The target was a EutP/PduV family GTP-binding protein from Enterococcaceae.

Target sequence: MKKRILIVGPNQKHNILIAEAIEHTNRPIRKVANISYTDETIIVPSAYLESPWMHKHIISLQQNASKVLFLVPIPSSKKTYPPNFAHVLRVPVIGVAIYETKENRIAQQQMAKKILEEIGCTTQQVFLDLDNEEIRVFAEKIR

Starting nanobody, numbered sequentially: QVQLVESGGGLVQPGRSLRLSCAASGYTDGFDLMAWYRQAPGKQRELVASINFVDSTDYADSVKGRFTISRDNGKNTVYLQMNSLKPEDTAVYYCNVVSFDYWGQGTQVTVSS

Backbone model:
Amino acid sequence: MKKRILIVGPNQKHNILIAEAIEHTNRPIRKVANISYTDETIIVPSAYLESPWMHKHIISLQQNASKVLFLVPIPSSKKTYPPNFAHVLRVPVIGVAIYETKENRIAQQQMAKKILEEIGCTTQQVFLDLDNEEIRVFAEKIR
Amino acid sequence: QVQLVESGGGLVQPGRSLRLSCAASGYTDGFDLMAWYRQAPGKQRELVASINFVDSTDYADSVKGRFTISRDNGKNTVYLQMNSLKPEDTAVYYCNVVSFDYWGQGTQVTVSS
């Protein structure tokens, strides 16, 4: 039985963009307030990160996942994950920093690495531009 | 486990060139952000250049235009071409896969008359 990729992140547009790239379908994924299941993914609404008691729902979803993506916009304007949140999961967690601008990349890379480490993503880190080709290549390798 | 082996350092005169190599062995998952760092005596380690999995590159301002990072196609080897070397470039140079906390022993570059 094939398990899905669980997608978590504070920016729902990023969550959907990554999920659509993984799905390899032409059908757009609708933005909804609830947890969404696609053929290859589970998409957590970005609002779930805003409430500590909703974090338990994210944790329970890992039983349906083979791996989890923690998406992190860079620069980040505020903390959205609990410290070491990746450590409460038992499936592999990939920290995915998503750069929203091309300027000051060296400084942004340092910021991204610090944030990923704070949330517990220390063993697998990916650094992406918000760019269709980078996202496509990432999605193909992760499937 | 990833192992990183840096090579190509040495003593050179100002204005000359060196090419550093970093061979990664053991593992890559194809998402690697590969980077060169350097640390001069009494200074903090600084990021010099990086290259990502689609060959997009970034450079520190102090080396932009003089240094070039590149990657061998199909192999886990990253290069740093260092042209127009200055005494200020004297440092131990380290290769790092940014996602991993593995560092080699580094390779010494000394730019001196």
């Amino acid at each position: 039985m094939k398990k899905r990729i669980l997608i978590v992140g504070p920016n729902q547009k990023h969550n959907i963009l990554i999920a659509e790239a993984i799905e390899h379908t032409n059908r757009p994924i609708r933005k909804v307030a609830n947890i969404s299941y696609t053929d290859e993914t589970i998409i957590v609404p970005s609002a779930y990160l805003e409430s500590p008691w909703m974090h338990k729902h994210i944790i329970s979803l890992q039983q349906n996942a083979s791996k989890v993506l923690f998406l992190v916009p860079i620069p980040s304007s505020k903390k959205t994950y609990p410290p070491n949140f990746a450590h409460v999961l038992r499936v592999p967690v990939i920290g995915v920093a998503i750069y929203e601008t091309k300027e000051n990349r060296i400084a942004q890379q340092q910021m991204a690495k610090k944030i990923l480490e704070e949330i517990g993503c220390t063993t697998q880190q990916v650094f992406l531009d918000l760019d269709n080709e980078e996202i496509r290549v990432f999605a193909e390798k992760i499937r | 486990q990833v192992q990183l082996v840096e090579s190509g350092g040495g003593l050179v005169q100002p204005g000359r060139s060196l090419r550093l190599s970093c061979a990664a062995s053991g593992y890559t998952d194809g998402f690697d952000l590969m980077a060169w760092y350097r640390q001069a005596p009494g200074k903090q380690r600084e990021l010099v250049a990086s290259i990502n999995f689609v060959d997009s590159t970034d450079y520190a301002d102090s080396v932009k235009g003089r240094f070039t990072i590149s990657r061998d196609n199909g192999k886990n080897t990253v290069y740093l071409q260092m042209n127009s070397l200055k005494p200020e470039d004297t440092a131990v140079y380290y290769c790092n896969v940014v996602s991993f906390d593995y560092w080699g022993q580094g390779t010494q570059v000394t730019v001196s008359s």

All structures and changes in binding described here were computed, and none was measured.

## Mutant 1: V98→L

The CDR3 substitution V98→L was predicted to be deleterious. The nanobody's V98 had rested against target K113 and F127, with a backbone hydrogen bond to K113. With leucine, the complex could not be modelled reliably, so there were no new contacts to compare. Leucine is longer and branches farther from the backbone, and its shape may have suited this spot less well. The starting design remained the incumbent.

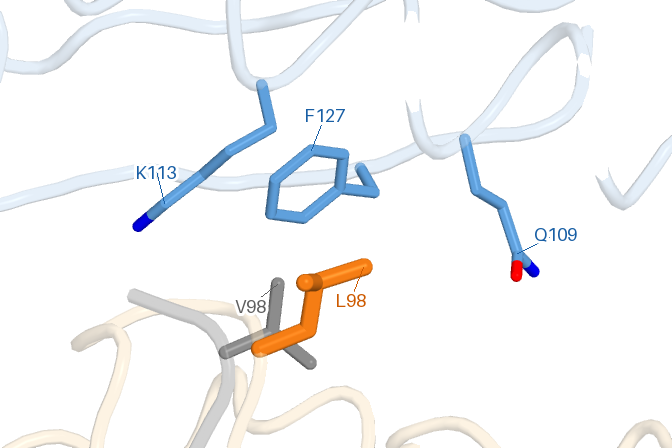
V98→L beside target Q109, K113 and F127, with the old side chain in gray, the new one in orange and target residues in blue. These views use one predicted model apiece and draw its polar contacts as dashes; the discussion ignores those that don't recur across predictions.

## Mutant 2: G30→L and V98→Y

Pairing G30→L in CDR1 with V98→Y in CDR3 was predicted to be damaging. G30 had only grazed target K141, while V98 had lain against K113 and F127, and the mutant had no dependable placement on the target. Replacing glycine restricts a loop's backbone, and tyrosine brings both bulk and a hydroxyl that needs a partner. Either could have been responsible, and neither was kept.

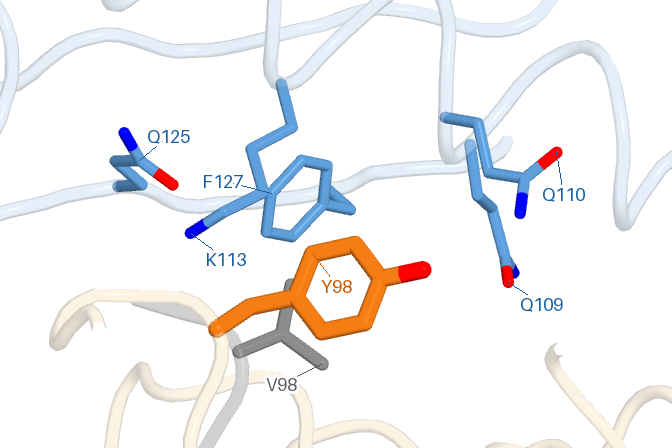
V98→Y with target Q109, Q110, K113, Q125 and F127.

## Mutant 3: V98→H

On its own, V98→H was predicted to be neutral. Histidine only brushed target Q125 and F127, giving up valine's packing and the backbone hydrogen bond to K113. Elsewhere, the nanobody's D58 gained a hydrogen bond to target Q109, which may have offset the looser fit of the polar ring. With no net gain, the incumbent stayed as it was.

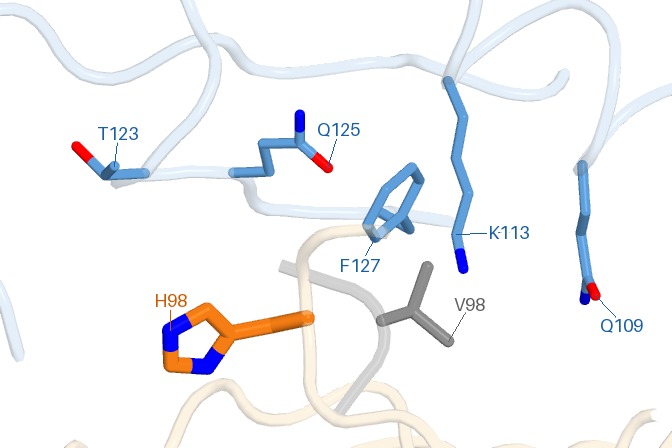
V98→H near target Q109, K113, T123, Q125 and F127.

## Mutant 4: V98→F and F100→Y

Together, the CDR3 substitutions V98→F and F100→Y were predicted to be beneficial. F98 preserved the packing against target K113 and F127 and the backbone hydrogen bond to K113, and it also reached Q109. Y100 settled against target T123, which F100 had hardly met. Farther away, the nanobody's L47 picked up target Q110, and D58 formed a hydrogen bond to Q109.

A flat, nonpolar ring plausibly suited a site lined by another phenylalanine and the hydrocarbon stem of a lysine. The two substitutions were not tried separately, however, so the credit belonged to the pair. Both were carried forward in the new incumbent.

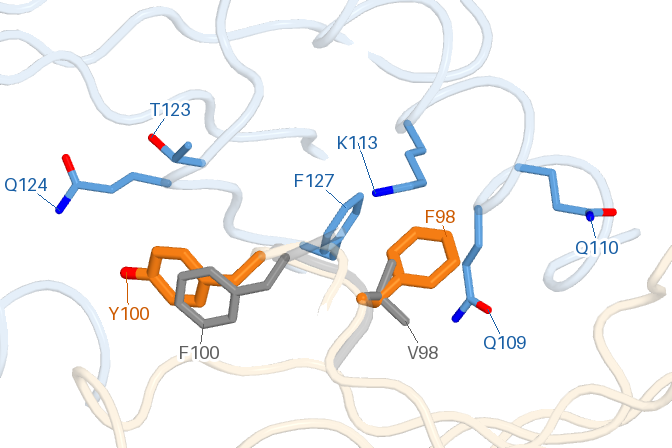
V98→F and F100→Y with target Q109, Q110, K113, T123, Q124 and F127.

## Mutant 5: F31→P and V54→Y

F31→P in CDR1, combined with V54→Y in CDR2, was predicted to be severely damaging. F31 had nestled among target V126, F138, K141 and I142, a largely hydrophobic patch spanning a strand and a helix, and V54 had lain against target E134 and V137. No credible complex emerged for the mutant. Proline removes the aromatic ring and constrains the backbone, while tyrosine may have been too large for valine's place. Both were discarded.

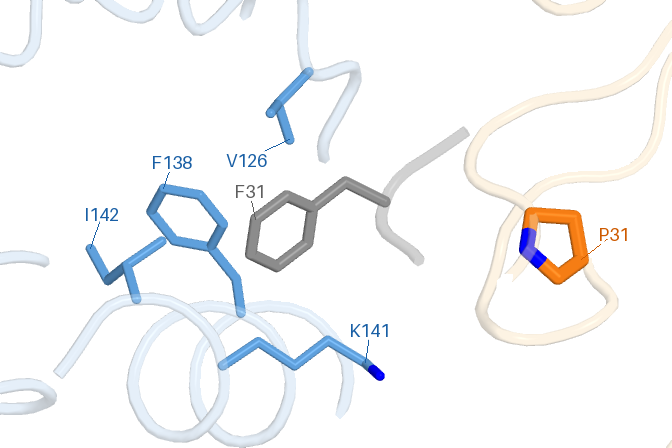
F31→P, with the mutant laid onto the earlier design's pose, beside target V126, F138, K141 and I142.

## Mutant 6: F53→I

The single CDR2 substitution F53→I was predicted to be strongly deleterious. F53 had fitted against target L128, V137 and F138, next to the patch occupied by the nanobody's F31. With isoleucine, the binding mode became uncertain. Since isoleucine is also very hydrophobic, the site probably depended on the reach and flat shape of the ring as well. The incumbent kept F53.

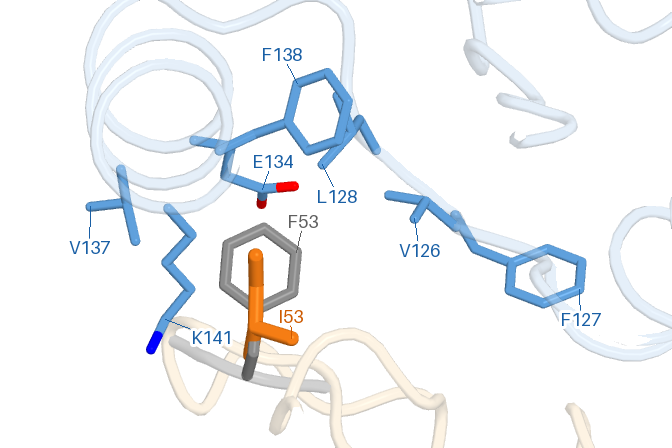
F53→I among target residues including L128, V137 and F138.

## Mutant 7: N52→Y

Also in CDR2, N52→Y was predicted to be highly damaging. N52 had made a hydrogen bond to target E134, a natural pairing of a small amide with a carboxylate. The tyrosine mutant could not be positioned with any certainty. Tyrosine can donate a hydrogen bond too, but from the far end of a rigid ring, so it may have overshot its partner and crowded the loop. N52 was retained.

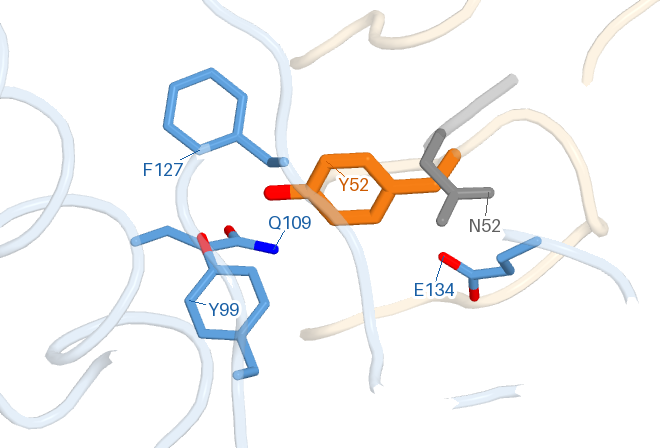
N52→Y, superimposed on the earlier design's pose, with target Y99, Q109, F127 and E134.

## Mutant 8: S56→Q and Y100→S

The combination of S56→Q in CDR2 and Y100→S in CDR3 was predicted to be severely deleterious. S56 had made only glancing contact with target D129 and E134, whereas Y100 had leaned on T123. The mutant yielded no trustworthy complex. Serine could hardly replace the packing of a ring, and glutamine may have crowded CDR2, but these modest contacts did not clearly explain so large a loss. The incumbent stood.

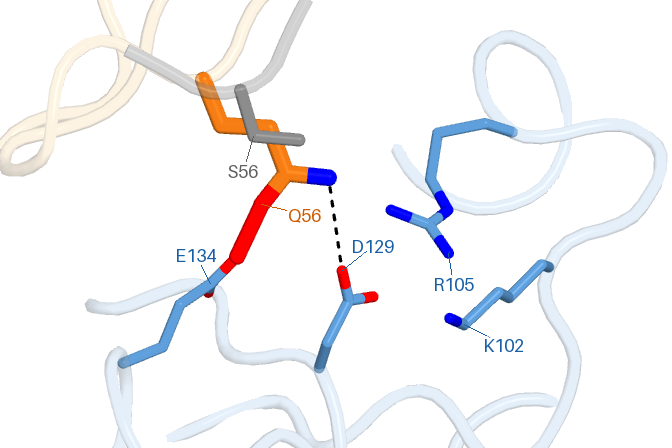
S56→Q near target K102, R105, D129 and E134.

## Mutant 9: F53→S and F98→W

F53→S with F98→W was predicted to be very damaging. F53 had covered target L128, V137 and F138, and F98 had engaged target Q109, K113 and F127. How the mutant would sit was unresolved. A small, polar serine would probably leave the first patch uncovered. Because replacing F53 alone had already been costly, this result said little about tryptophan at position 98. Both phenylalanines stayed.

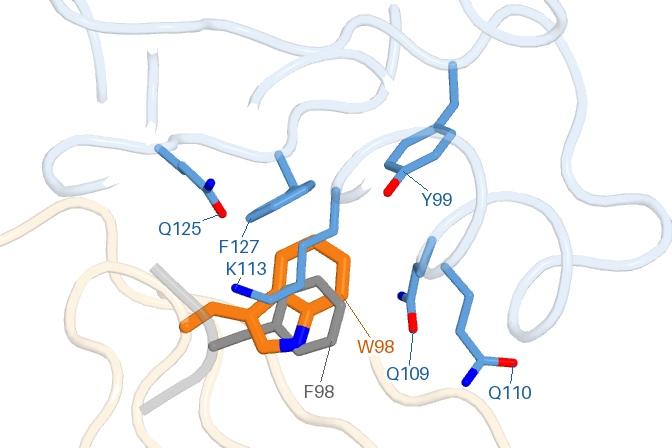
F98→W, overlaid on the earlier design's pose, among target residues including Q109, K113 and F127.

## Mutant 10: D29→F

In CDR1, D29→F was predicted to be advantageous. D29 had formed a hydrogen bond to target Q124 in the starting design, but in the incumbent it only skimmed that residue. F29 made no consistent contact with the target, so the contacts did not explain the gain. Shedding a charge that no longer had a firm partner might have helped, as might a shift in the loop's preferred shape. F29 joined F98 and Y100 in the new incumbent.

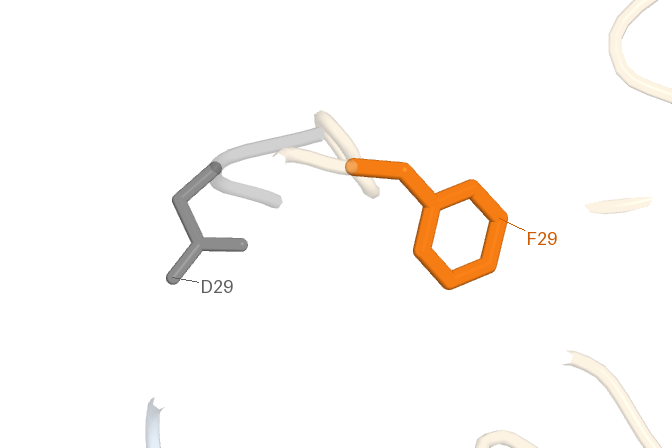
D29→F, with the old binder laid onto the new pose and no target residue close enough to be drawn.

## Mutant 11: F31→P and D32→S

The adjacent CDR1 substitutions F31→P and D32→S were predicted to be strongly deleterious. F31 had occupied the patch formed by target V126, F138, K141 and I142, while D32 had lightly touched target T123 and Q125. The mutant had no convincing bound arrangement. Loss of the ring was the likelier cause, as F31→P also appeared in mutant 5, although it was never tried alone. Neither substitution was adopted.

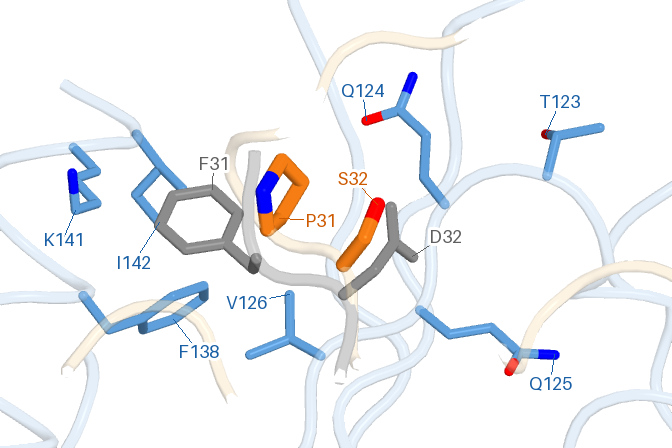
F31→P and D32→S with target T123 through V126, F138, K141 and I142.

## Mutant 12: F31→E and D58→L

Introducing F31→E in CDR1 alongside D58→L in CDR2 was predicted to be severely damaging. F31 had covered the hydrophobic surface around target V126, F138 and I142, and D58 had sat against target R105 and I106 with a hydrogen bond to Q109. The new complex was too uncertain to interpret. Glutamate would put a charge on a mostly nonpolar patch, even with target K141 nearby, and leucine's side chain cannot form hydrogen bonds. Either mismatch could have contributed, and the incumbent was unchanged.

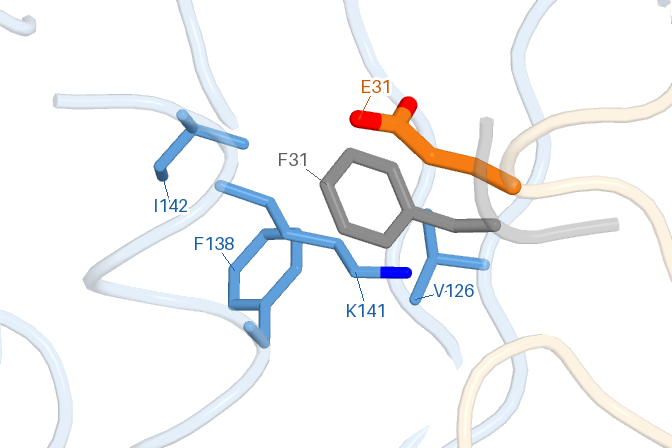
F31→E beside target V126, F138, K141 and I142.

## Mutant 13: F53→L and S99→D

F53→L in CDR2 plus S99→D in CDR3 was predicted to be highly deleterious. F53 had pressed against target L128, V137 and F138, and S99 against target Q125, but no reliable interface was found for the mutant. Like isoleucine, leucine may have been a poor stand-in for the ring, though the new charge at position 99 could also have mattered. The pair was dropped.

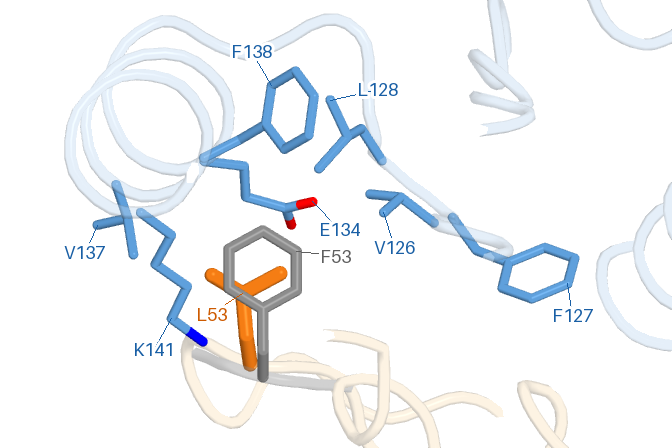
F53→L with nearby target residues including L128, V137 and F138.

## Mutant 14: D55→G

D55→G in CDR2 was predicted to be damaging. Neither aspartate nor glycine made lasting contact with the target, so the effect was presumably indirect. The nanobody's S99 gained a hydrogen bond to target Q125, while framework L47 lost its packing against target Q110. Glycine may have loosened the loop that presents N52, F53 and V54. The incumbent retained D55.

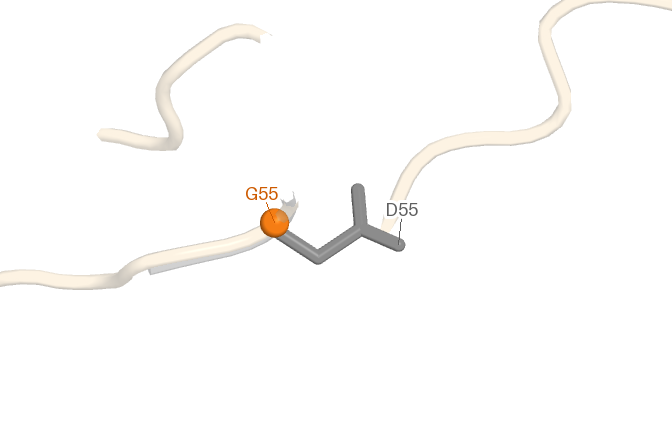
D55→G, with no target residue near enough to be shown.

## Mutant 15: S99→T

The CDR3 substitution S99→T was predicted to be beneficial. Threonine lay against target Q125, as serine had. The difference appeared in CDR1, where F29 now met target Q124, Q125 and V126. Threonine keeps the hydroxyl and adds a methyl branch that favors an extended backbone, so it may have steadied CDR3 and helped CDR1 settle onto the target. This mutant became the incumbent.

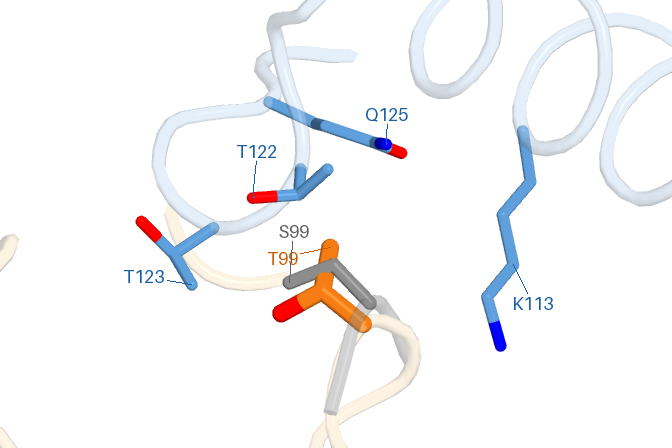
S99→T beside target K113, T122, T123 and Q125.

## What the predictions favored

The best design carried D29→F, V98→F, S99→T and F100→Y, and it was predicted to be far better than the starting nanobody.

Final sequence: QVQLVESGGGLVQPGRSLRLSCAASGYTFGFDLMAWYRQAPGKQRELVASINFVDSTDYADSVKGRFTISRDNGKNTVYLQMNSLKPEDTAVYYCNVFTYDYWGQGTQVTVSS

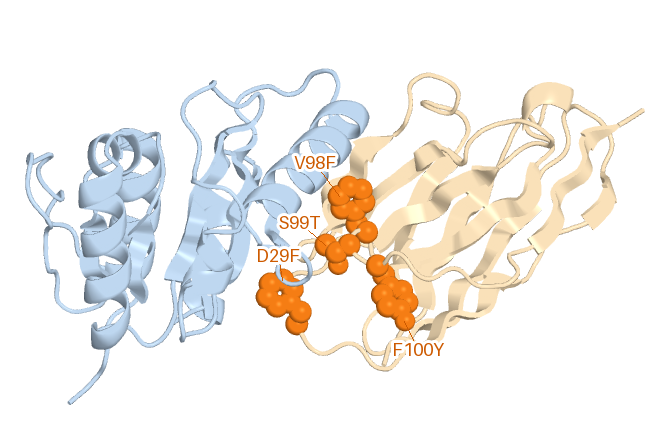
The whole final complex, with the target in pale blue, the binder in pale orange and side chains that differ from the start as orange spheres.

The predictions favored phenylalanines along the target's Q125 to L128 strand and its flanking helices. The nanobody's F31 covered target V126, F138, K141 and I142, F53 covered L128, V137 and F138, and F98 lay among Q109, Q110, K113 and F127. Once T99 was present, F29 extended this surface across target I94 and Q124 to V126. Tyrosine at position 100 was favored in combination with F98, and the nanobody's L33, L47 and V54 supplied further nonpolar packing.

Around these rings, the preferred model used short polar side chains. The nanobody's N52 and S56 formed hydrogen bonds to target E134, and S50 and D58 did so to target Q109. D58 and D101 also made salt bridges with target R105 and K113, respectively, although D101 sat near the like charge of target E117.

The clearest things to avoid, each tried alone, were isoleucine at nanobody position 53, tyrosine at 52, leucine at 98 and glycine at 55. Every mutant that replaced F31 also fared far worse, though each carried a second substitution. Overall, the predictions favored keeping aromatic rings on the hydrophobic patches, compact hydrogen-bonding groups opposite target E134 and Q109, and threonine against target Q125.